Designing a minibinder for the RNA polymerase omega subunit

The target is DNA-directed RNA polymerase subunit omega from Caulobacter vibrioides.

Target sequence: MARVTVEDCVEKVPNRFALVLLSAHRARGISAGAALMVDRDNDKNPVVALREIADDVIDHEGLKEHLISTLQRVDEHTEAEEEAETLALLADPSHMQMSELELVRALQSDRDGGQEERY

Starting binder sequence: SRALRLLSAEMREDIASVVVYLADQEYDDADDEEEGEEKIEEFFEEFSDEELEFLEEIFEEYDDVSEKILRILRRVRRNR

A model of the two together, with the target as the first chain:
């Protein structure tokens, strides 16, 4: 399947921002050597990732958990905001922060008002 | 927010590529330019104010972003 539509993607990941983050995260994994679940078909990694999500051939819930886990590891090393020291050791893929991603997700789900209340 | 600003340059570039690709798919699904721009507007309207701010920051840093898409993003933010 050569063409990806927004409709196909949001059927699998309804939140557009989450879709964008997960697709980019998967694209980084592909750049690091992860096996593709669809044919490359001359597409760049971000588009390959979108096709994988749209075709439902990638575990996007597992991808989400992996992203969160990666950000939690980064958060452990980012206390005091010693950014220059952290960036000097960029051999580790610790570019994402878990607390901010979790905060973004909480804001998207209205965590202050919704999570523990009723539904 | 600050965690989103610490994402790697490669991650930000891929975020921009994904957004541009998805917006272009909405545009290409339309019968004319006006309808295409409306579809891109509708795509961006699903994002929160904070998310749109983040995307605009990325698009301003990434020189290869379509001027059309950035213009429409800014229009959606202004109407908020």
């Amino acid at each position: 399947m050569a063409r990806v539509t927004v409709e196909d993607c949001v059927e699998k990941v309804p939140n557009r921002f989450a879709l964008v983050l997960l697709s980019a995260h998967r694209a980084r994994g592909i750049s690091a050597g992860a096996a593709l679940m669809v044919d490359r078909d001359n597409d760049k990694n971000p588009v390959v990732a979108l096709r994988e999500i749209a075709d439902d051939v990638i575990d996007h819930e597992g991808l989400k958990e992996h992203l969160i886990s990666t950000l939690q590891r980064v958060d452990e090393h980012t206390e005091a905001e010693e950014e220059a020291e952290t960036l000097a050791l960029l051999a580790d893929p610790s570019h994402m922060q878990m607390s901010e991603l979790e905060l973004v997700r909480a804001l998207q789900s209205d965590r202050d008002g919704g999570q523990e209340e009723r539904y | 927010s600050r965690a989103l600003r610490l994402l790697s340059a490669e991650m930000r570039e891929d975020i921009a590529s994904v957004v541009v690709y998805l917006a272009d798919q909405e545009y290409d699904d339309a019968d004319d330019e006006e309808e295409g721009e409306e579809k891109i507007e509708e795509f961006f309207e699903e994002f929160s104010d904070e998310e749109l701010e983040f995307l605009e920051e990325i698009f301003e840093e990434y020189d290869d972003v379509s001027e059309k898409i950035l213009r429409i993003l800014r229009r959606v933010r202004r109407n908020r």

Every structure here is computed, and every outcome is a prediction of how binding would change, with nothing measured.

Trial 1. Binder I15 lies against target V20 and L21, binder Q25 hydrogen-bonds to target R3, and binder E50 has no steady partner. How do I15->Y, Q25->D and E50->I together compare with the template, meaning the best design so far, here the starting one? Result: The design ranks far worse and is dropped. Y15 adds target F17, and I50 reaches target V104. D25 meets target T5 and bonds to the V6 backbone, but sits near the target's negative E7. Binder M11 loses target A24, and binder F47 loses target F17. Crowding by the tyrosine or repulsion at the aspartate could be responsible, but the trial cannot separate them.

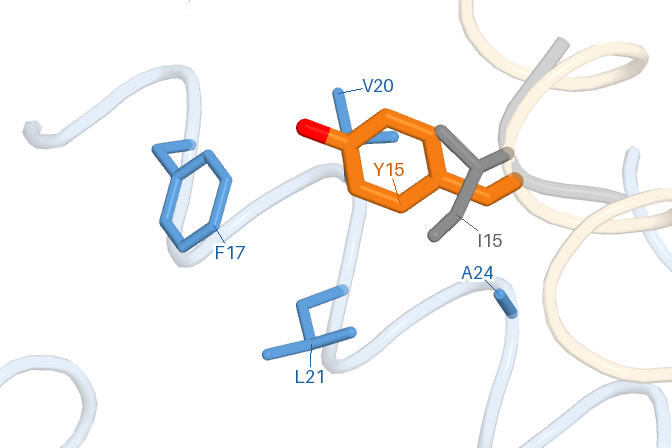
I15->Y is shown with the old side chain in gray, the new one in orange, and target F17, V20, L21 and A24 in blue. Only one of the repeated predictions is pictured each time, with dashes for its possible hydrogen bonds; a bond that most other predictions lack is treated as absent in the text.

Trial 2. Binder S8 sits in a loop, with no lasting hold on the target. What does S8->I do? Result: It ranks worse, so serine stays. I8 finds no steady partner either, and the binder shifts: its I15, Y21 and F54 lose target L21, V4 and F17, respectively, while its first two residues gain contacts. A branched, oily side chain may suit this loop poorly and disturb the helices around it.

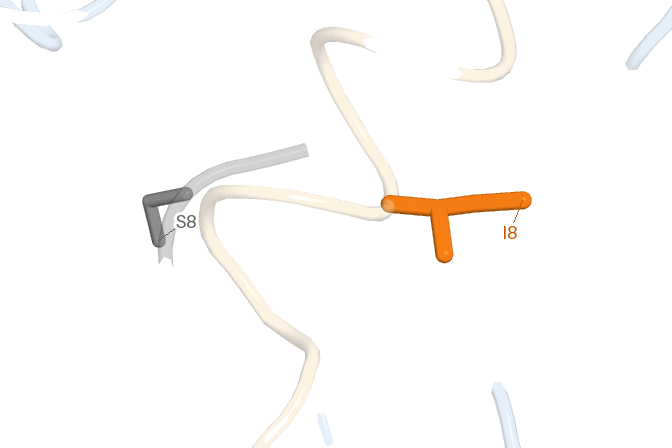
S8->I is shown with the old binder laid onto the new pose and no target residue near enough to draw.

Trial 3. Binder L6 touches target E83, binder Y21 rests on target V4, V47 and L50, and binder F43 meets target V6 and R16. What follows from L6->T, Y21->E and F43->D? Result: The combination ranks worse and is set aside. T6 touches target V74, E21 loses target V4, and D43 loses target V6 while forming a salt bridge with target R16. The new charge pair probably fails to repay the loss of two rings from a nonpolar surface, though no change is tested alone.

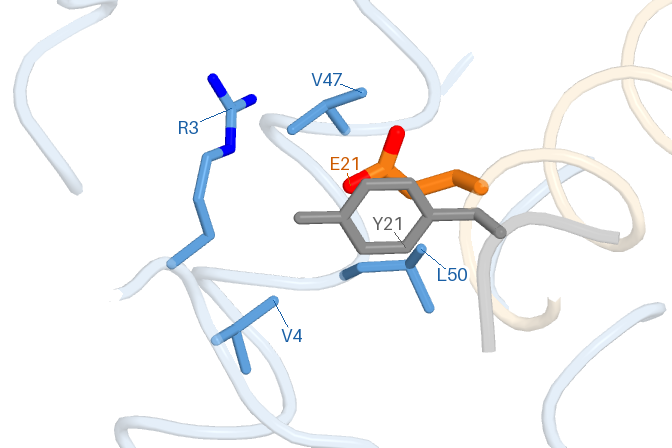
Y21->E is shown with target R3, V4, V47 and L50.

Trial 4. Binder Q25 bonds to target R3, and binder E51, in helix 4, leans on target F17. How do Q25->R and E51->Q fare? Result: They rank about level with the template, which stays. R25 puts a positive charge beside target R3, while Q51 keeps target F17 and adds R105. The binder shifts, and its E10 gains a salt bridge with target R28, so gains and losses may cancel.

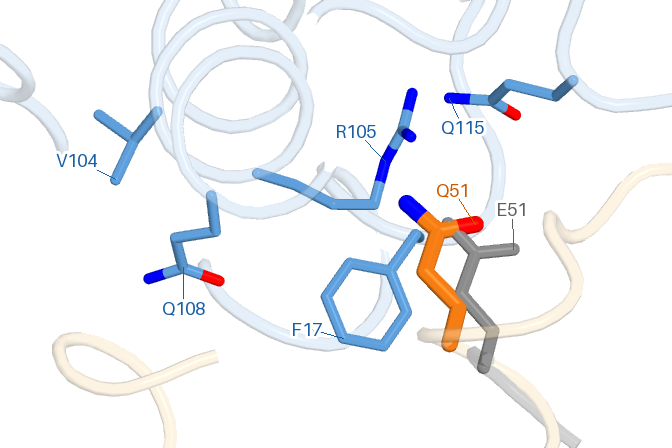
E51->Q is shown with target F17, V104, R105, Q108 and Q115.

Trial 5. Binder A3 and S8 lack steady contacts, whereas binder D14 touches target A24 and P46 and forms a salt bridge with R28. What happens with A3->N, S8->H and D14->I? Result: The ranking hardly moves, and none is kept. N3 hydrogen-bonds to target H77, H8 does so to target R28, and I14 lies against target A24, R28 and P46. Binder E10 now pairs with target R28, which may help cover for the missing aspartate.

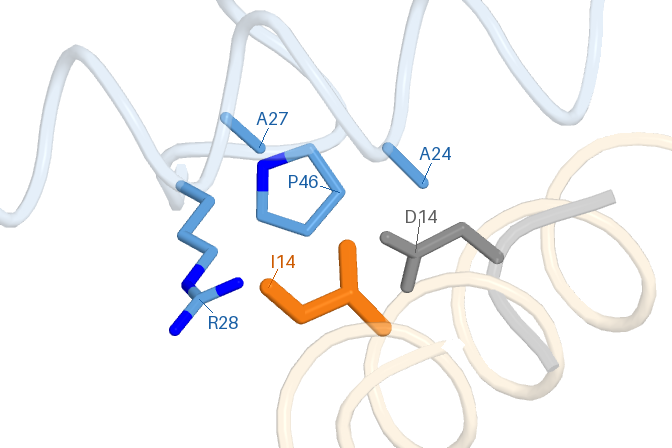
D14->I is shown with target A24, A27, R28 and P46.

Trial 6. Binder E51 lies against the ring of target F17. What does E51->Q do alone? Result: It ranks about the same, leaving the template in place. Q51 keeps the contact, while elsewhere binder D28 pairs with target R3 and binder Y21 loses target V4. Glutamate and glutamine are similar in shape, so charge seems to matter little here.

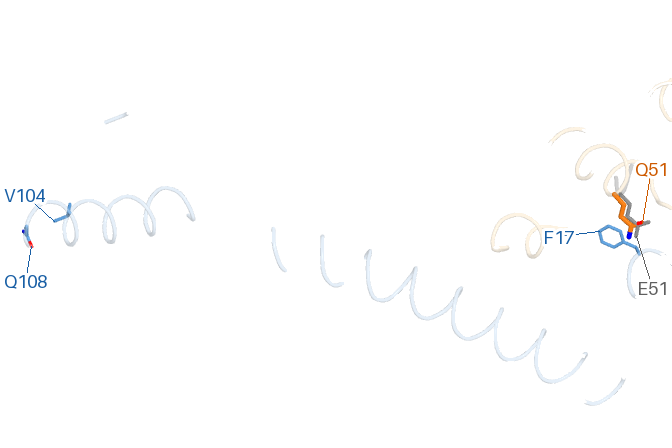
E51->Q is shown with target F17, V104 and Q108.

Trial 7. Binder E26, in helix 2, touches target V6. How does the nonpolar substitution E26->L compare? Result: The two designs rank about equally, and E26 stays. Leucine touches the same valine and gains nothing else, suggesting that a greasier side chain is not enough in itself.

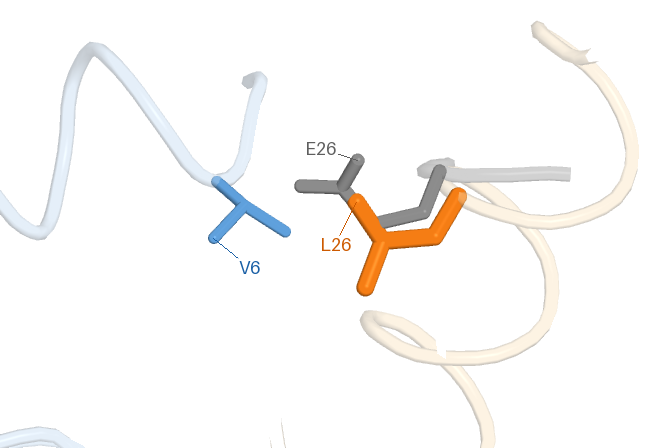
E26->L is shown with target V6.

Trial 8. Binder A3, in helix 1, makes no consistent contact with the target. What comes of A3->L? Result: The design ranks better and becomes the template. The binder settles into a different pose, with L3 against target F17. Leucine's longer nonpolar side chain plausibly covers part of a ring that alanine cannot reach, although the shift itself may contribute.

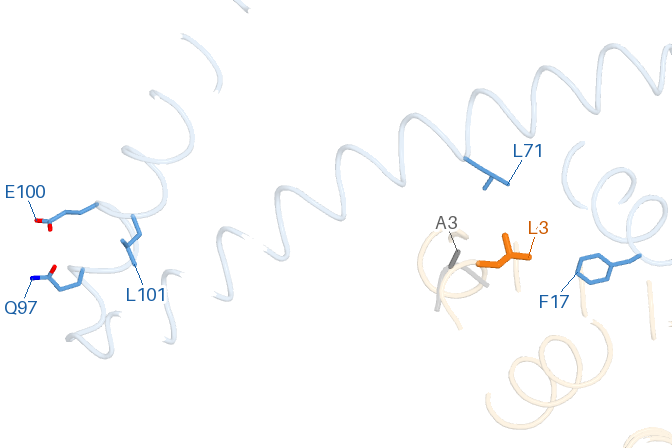
A3->L is shown with target F17, L71, Q97, E100 and L101.

Trial 9. Binder E10, S17 and E46 touch target R28, P46 and R16, respectively. What is the effect of E10->P, S17->D and E46->Y? Result: Together they rank slightly better, and all three enter the template. Each keeps its partner, and D17 adds a salt bridge with target K44. Binder D14 also gains target A27, and binder F43 gains target R16. Proline can suit the start of a helix, and tyrosine offers arginine a broad face, but the credit cannot be divided.

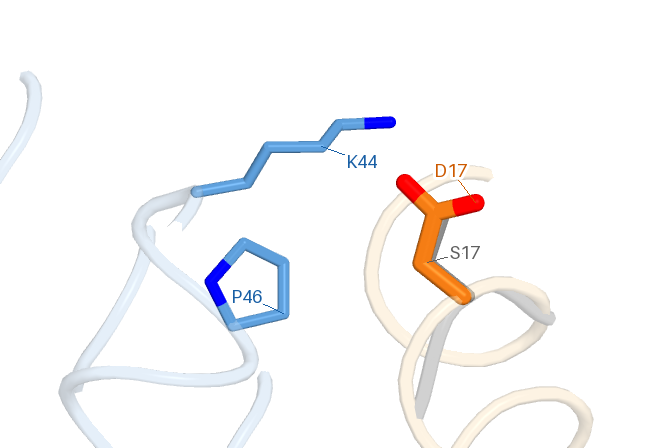
S17->D is shown with target K44 and P46.

Trial 10. Binder F43, in helix 3, rests against target V6 and R16. Where does F43->W place the design? Result: It ranks worse, and phenylalanine is retained. W43 keeps both partners, but binder D17 loses its salt bridge with target K44, and binder Q25 its hydrogen bond to target R3. The larger ring may nudge helix 2 out of its preferred fit.

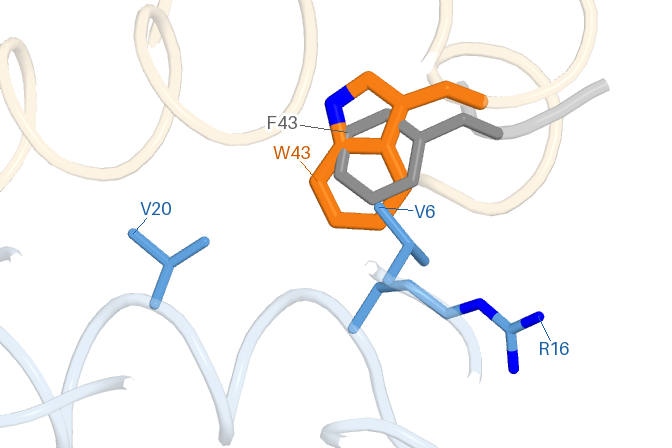
F43->W is shown with target V6, R16 and V20.

Trial 11. Binder P10, early in helix 2, touches target R28. What does P10->L bring? Result: The ranking is essentially unchanged, so proline stays. L10 keeps target R28, adds a backbone hydrogen bond to it and reaches target T70. Binder L4 replaces L3 on target F17, while binder L6 and M11 lose target V74 and R28, respectively. Contacts appear to be traded without net benefit.

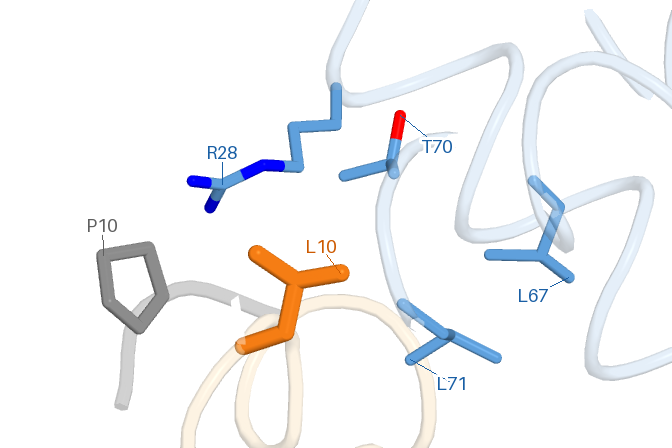
P10->L is shown with target R28, L67, T70 and L71, the old binder laid onto the new pose.

Trial 12. Binder V18 sits among target V20, S23, P46 and L50, binder L22 touches target V6 and L50, and binder E51 touches target F17. How do V18->Y, L22->M and E51->M fare? Result: This design ranks far worse and is discarded. The prediction cannot place the binder reliably, so there are no new contacts to read. Tyrosine may be too large for the space around V18, but either methionine could share the blame.

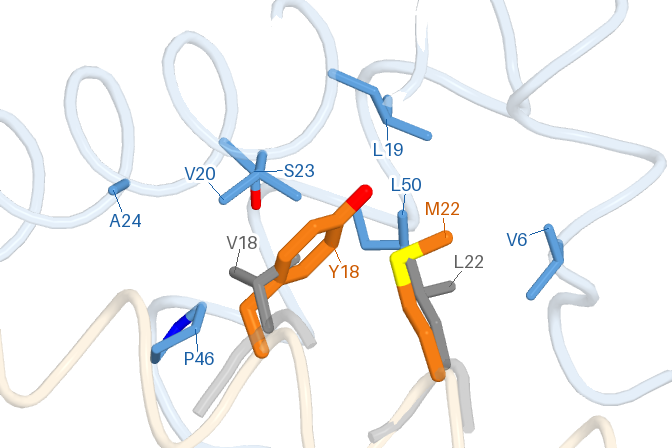
V18->Y and L22->M are shown with target V6, L19, V20, S23, A24, P46 and L50.

Trial 13. Binder A30 lies in a loop and has no regular target partner. What does A30->F do? Result: The change ranks worse and is left behind. F30 also lacks a steady contact. Binder D14, I15 and Q25 lose their links to target A27, A24 and R3, respectively, though binder R2 gains target E82. The harm is presumably indirect, perhaps through an altered loop shape.

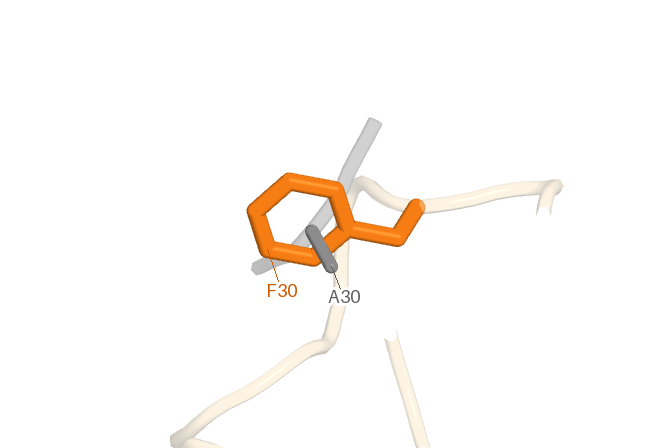
A30->F is shown with the old binder laid onto the new pose and no target residue within drawing range.

Trial 14. Binder D17 touches target P46 and forms a salt bridge with K44, while binder E26 touches target V6. What follows from D17->S and E26->V? Result: The pair ranks slightly better and gives the new template. S17 keeps target P46 without the salt bridge, and V26 keeps target V6. Binder Y21 gains target V4, and binder Q25 leaves target R3 to touch T5 and bond to the V6 backbone. A closer fit to the target's N-terminal stretch may explain the gain, though neither change is isolated.

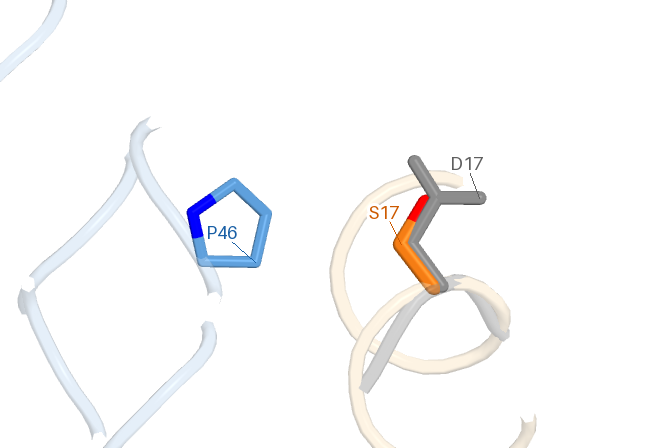
D17->S is shown with target P46, the old binder laid onto the new pose.

Trial 15. Binder L7, in a loop, only grazes target L71. How does L7->F compare? Result: It ranks on a par with the template and is not adopted. F7 lies against target L21, L71 and L103, but the binder moves, taking its L3 off target F17 and its L6 off target V74 and D75. The ring seems to gain about as much as helix 1 gives up.

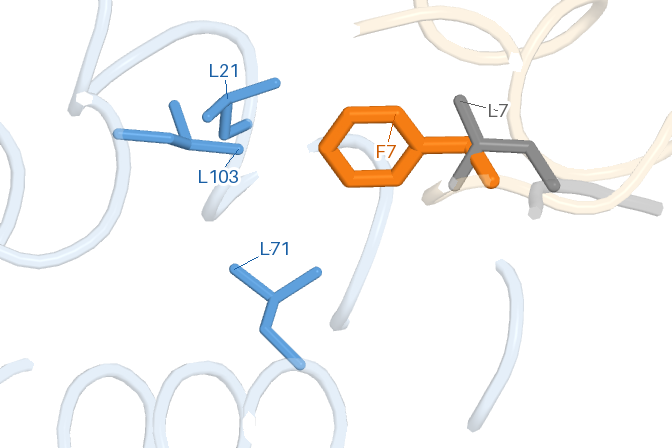
L7->F is shown with target L21, L71 and L103.

Trial 16. Binder Q25 touches target T5 and bonds to the V6 backbone, while binder E61, in helix 4, has no stable contact. What happens with Q25->R and E61->M? Result: The design ranks about the same, and the template stands. R25 merely brushes target R3, V4 and V6, and M61 finds no partner. The glutamine's hydrogen bond therefore looks dispensable.

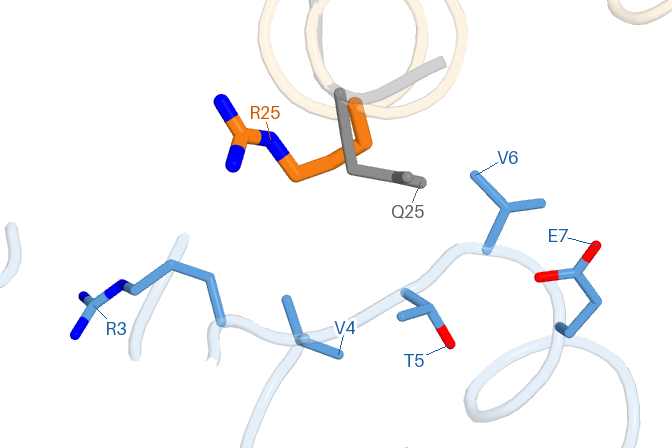
Q25->R is shown with target R3, V4, T5, V6 and E7.

Trial 17. Binder P10 rests on target R28, while binder V20 and K39 have no steady target contacts. What do P10->E, V20->D and K39->R do? Result: There is no clear change in rank, and none is carried forward. E10 still touches target R28 but lies near the like charge of target E102. Binder R2 and R5 form salt bridges with target D110, as binder L6 trades target V74 and D75 for A106. These effects may offset one another.

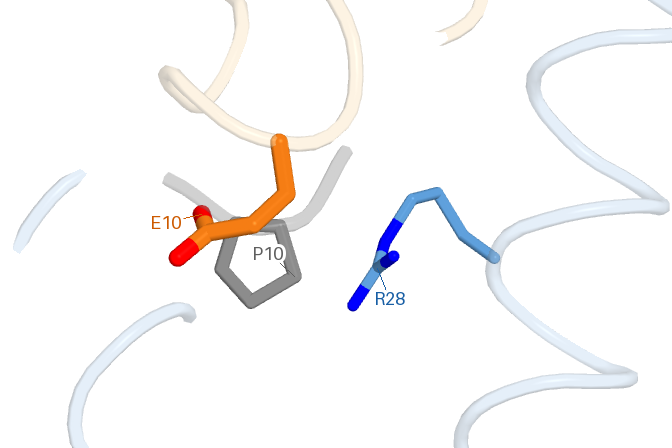
P10->E is shown with target R28.

Trial 18. Binder P10 meets target R28, and binder Q25 meets target T5 and the V6 backbone. How do P10->E and Q25->R rank together? Result: They come out about even with the template, which is kept. E10 stays on target R28. R25 lies against target R3 despite their shared charge and hydrogen-bonds to the target's V4 backbone, which may balance the repulsion. Both positions appear fairly tolerant.

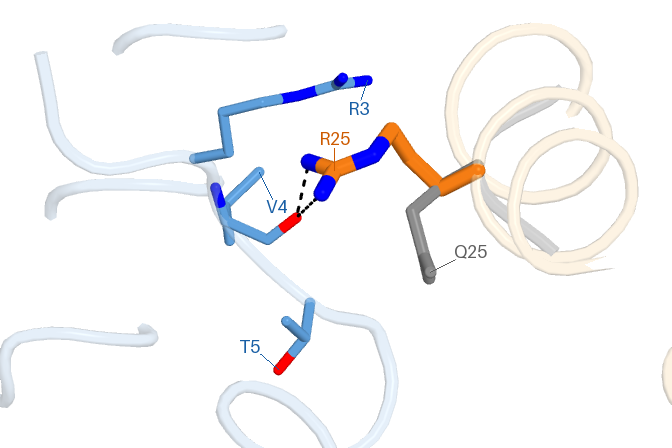
Q25->R is shown with target R3, V4 and T5, the old binder laid onto the new pose.

The best design is the template from trial 14. It carries A3->L, E10->P, E26->V and E46->Y, and in predicted binding it ranks far better than the start, with a confidently modelled interface.

Final binder sequence: SRLLRLLSAPMREDIASVVVYLADQVYDDADDEEEGEEKIEEFFEYFSDEELEFLEEIFEEYDDVSEKILRILRRVRRNR

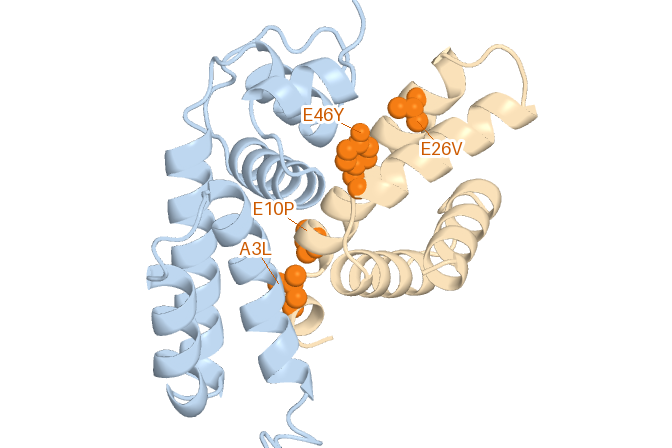
The final complex is shown with the target in pale blue, the binder in pale orange, and side chains that differ from the start as orange spheres.

The predictions favor a binder that presents a largely nonpolar face of helix 2. Binder M11, I15, V18 and V19 cover the target helix from V20 to R28, while binder V18, Y21 and L22 gather around target L50. Binder D14 pairs with target R28, although a design lacking it ranks about the same when other residues engage that arginine. Moderate aliphatic side chains look safest at binder positions 15 and 18, since tyrosine at either appears in a combination that ranks far worse.

Around this core, the predictions favor nonpolar or aromatic cover for target V6, R16 and F17, supplied by binder L3, L22, V26, F43, Y46, F47 and F54. Leucine at position 3 is the only change shown to help alone, while P10, V26 and Y46 arrive with other changes. Binder positions 10, 25 and 51 each accept more than one side chain, though aspartate at 25, near target E7, is suspect.

The predictions argue against enlarging binder F43 to tryptophan, against the combination that turns Y21 and F43 into acids, and against bulky nonpolar residues at loop positions 8 and 30, where they find nothing steady to touch. An added salt bridge or contact is no assurance of a better rank, especially when existing packing is lost in exchange.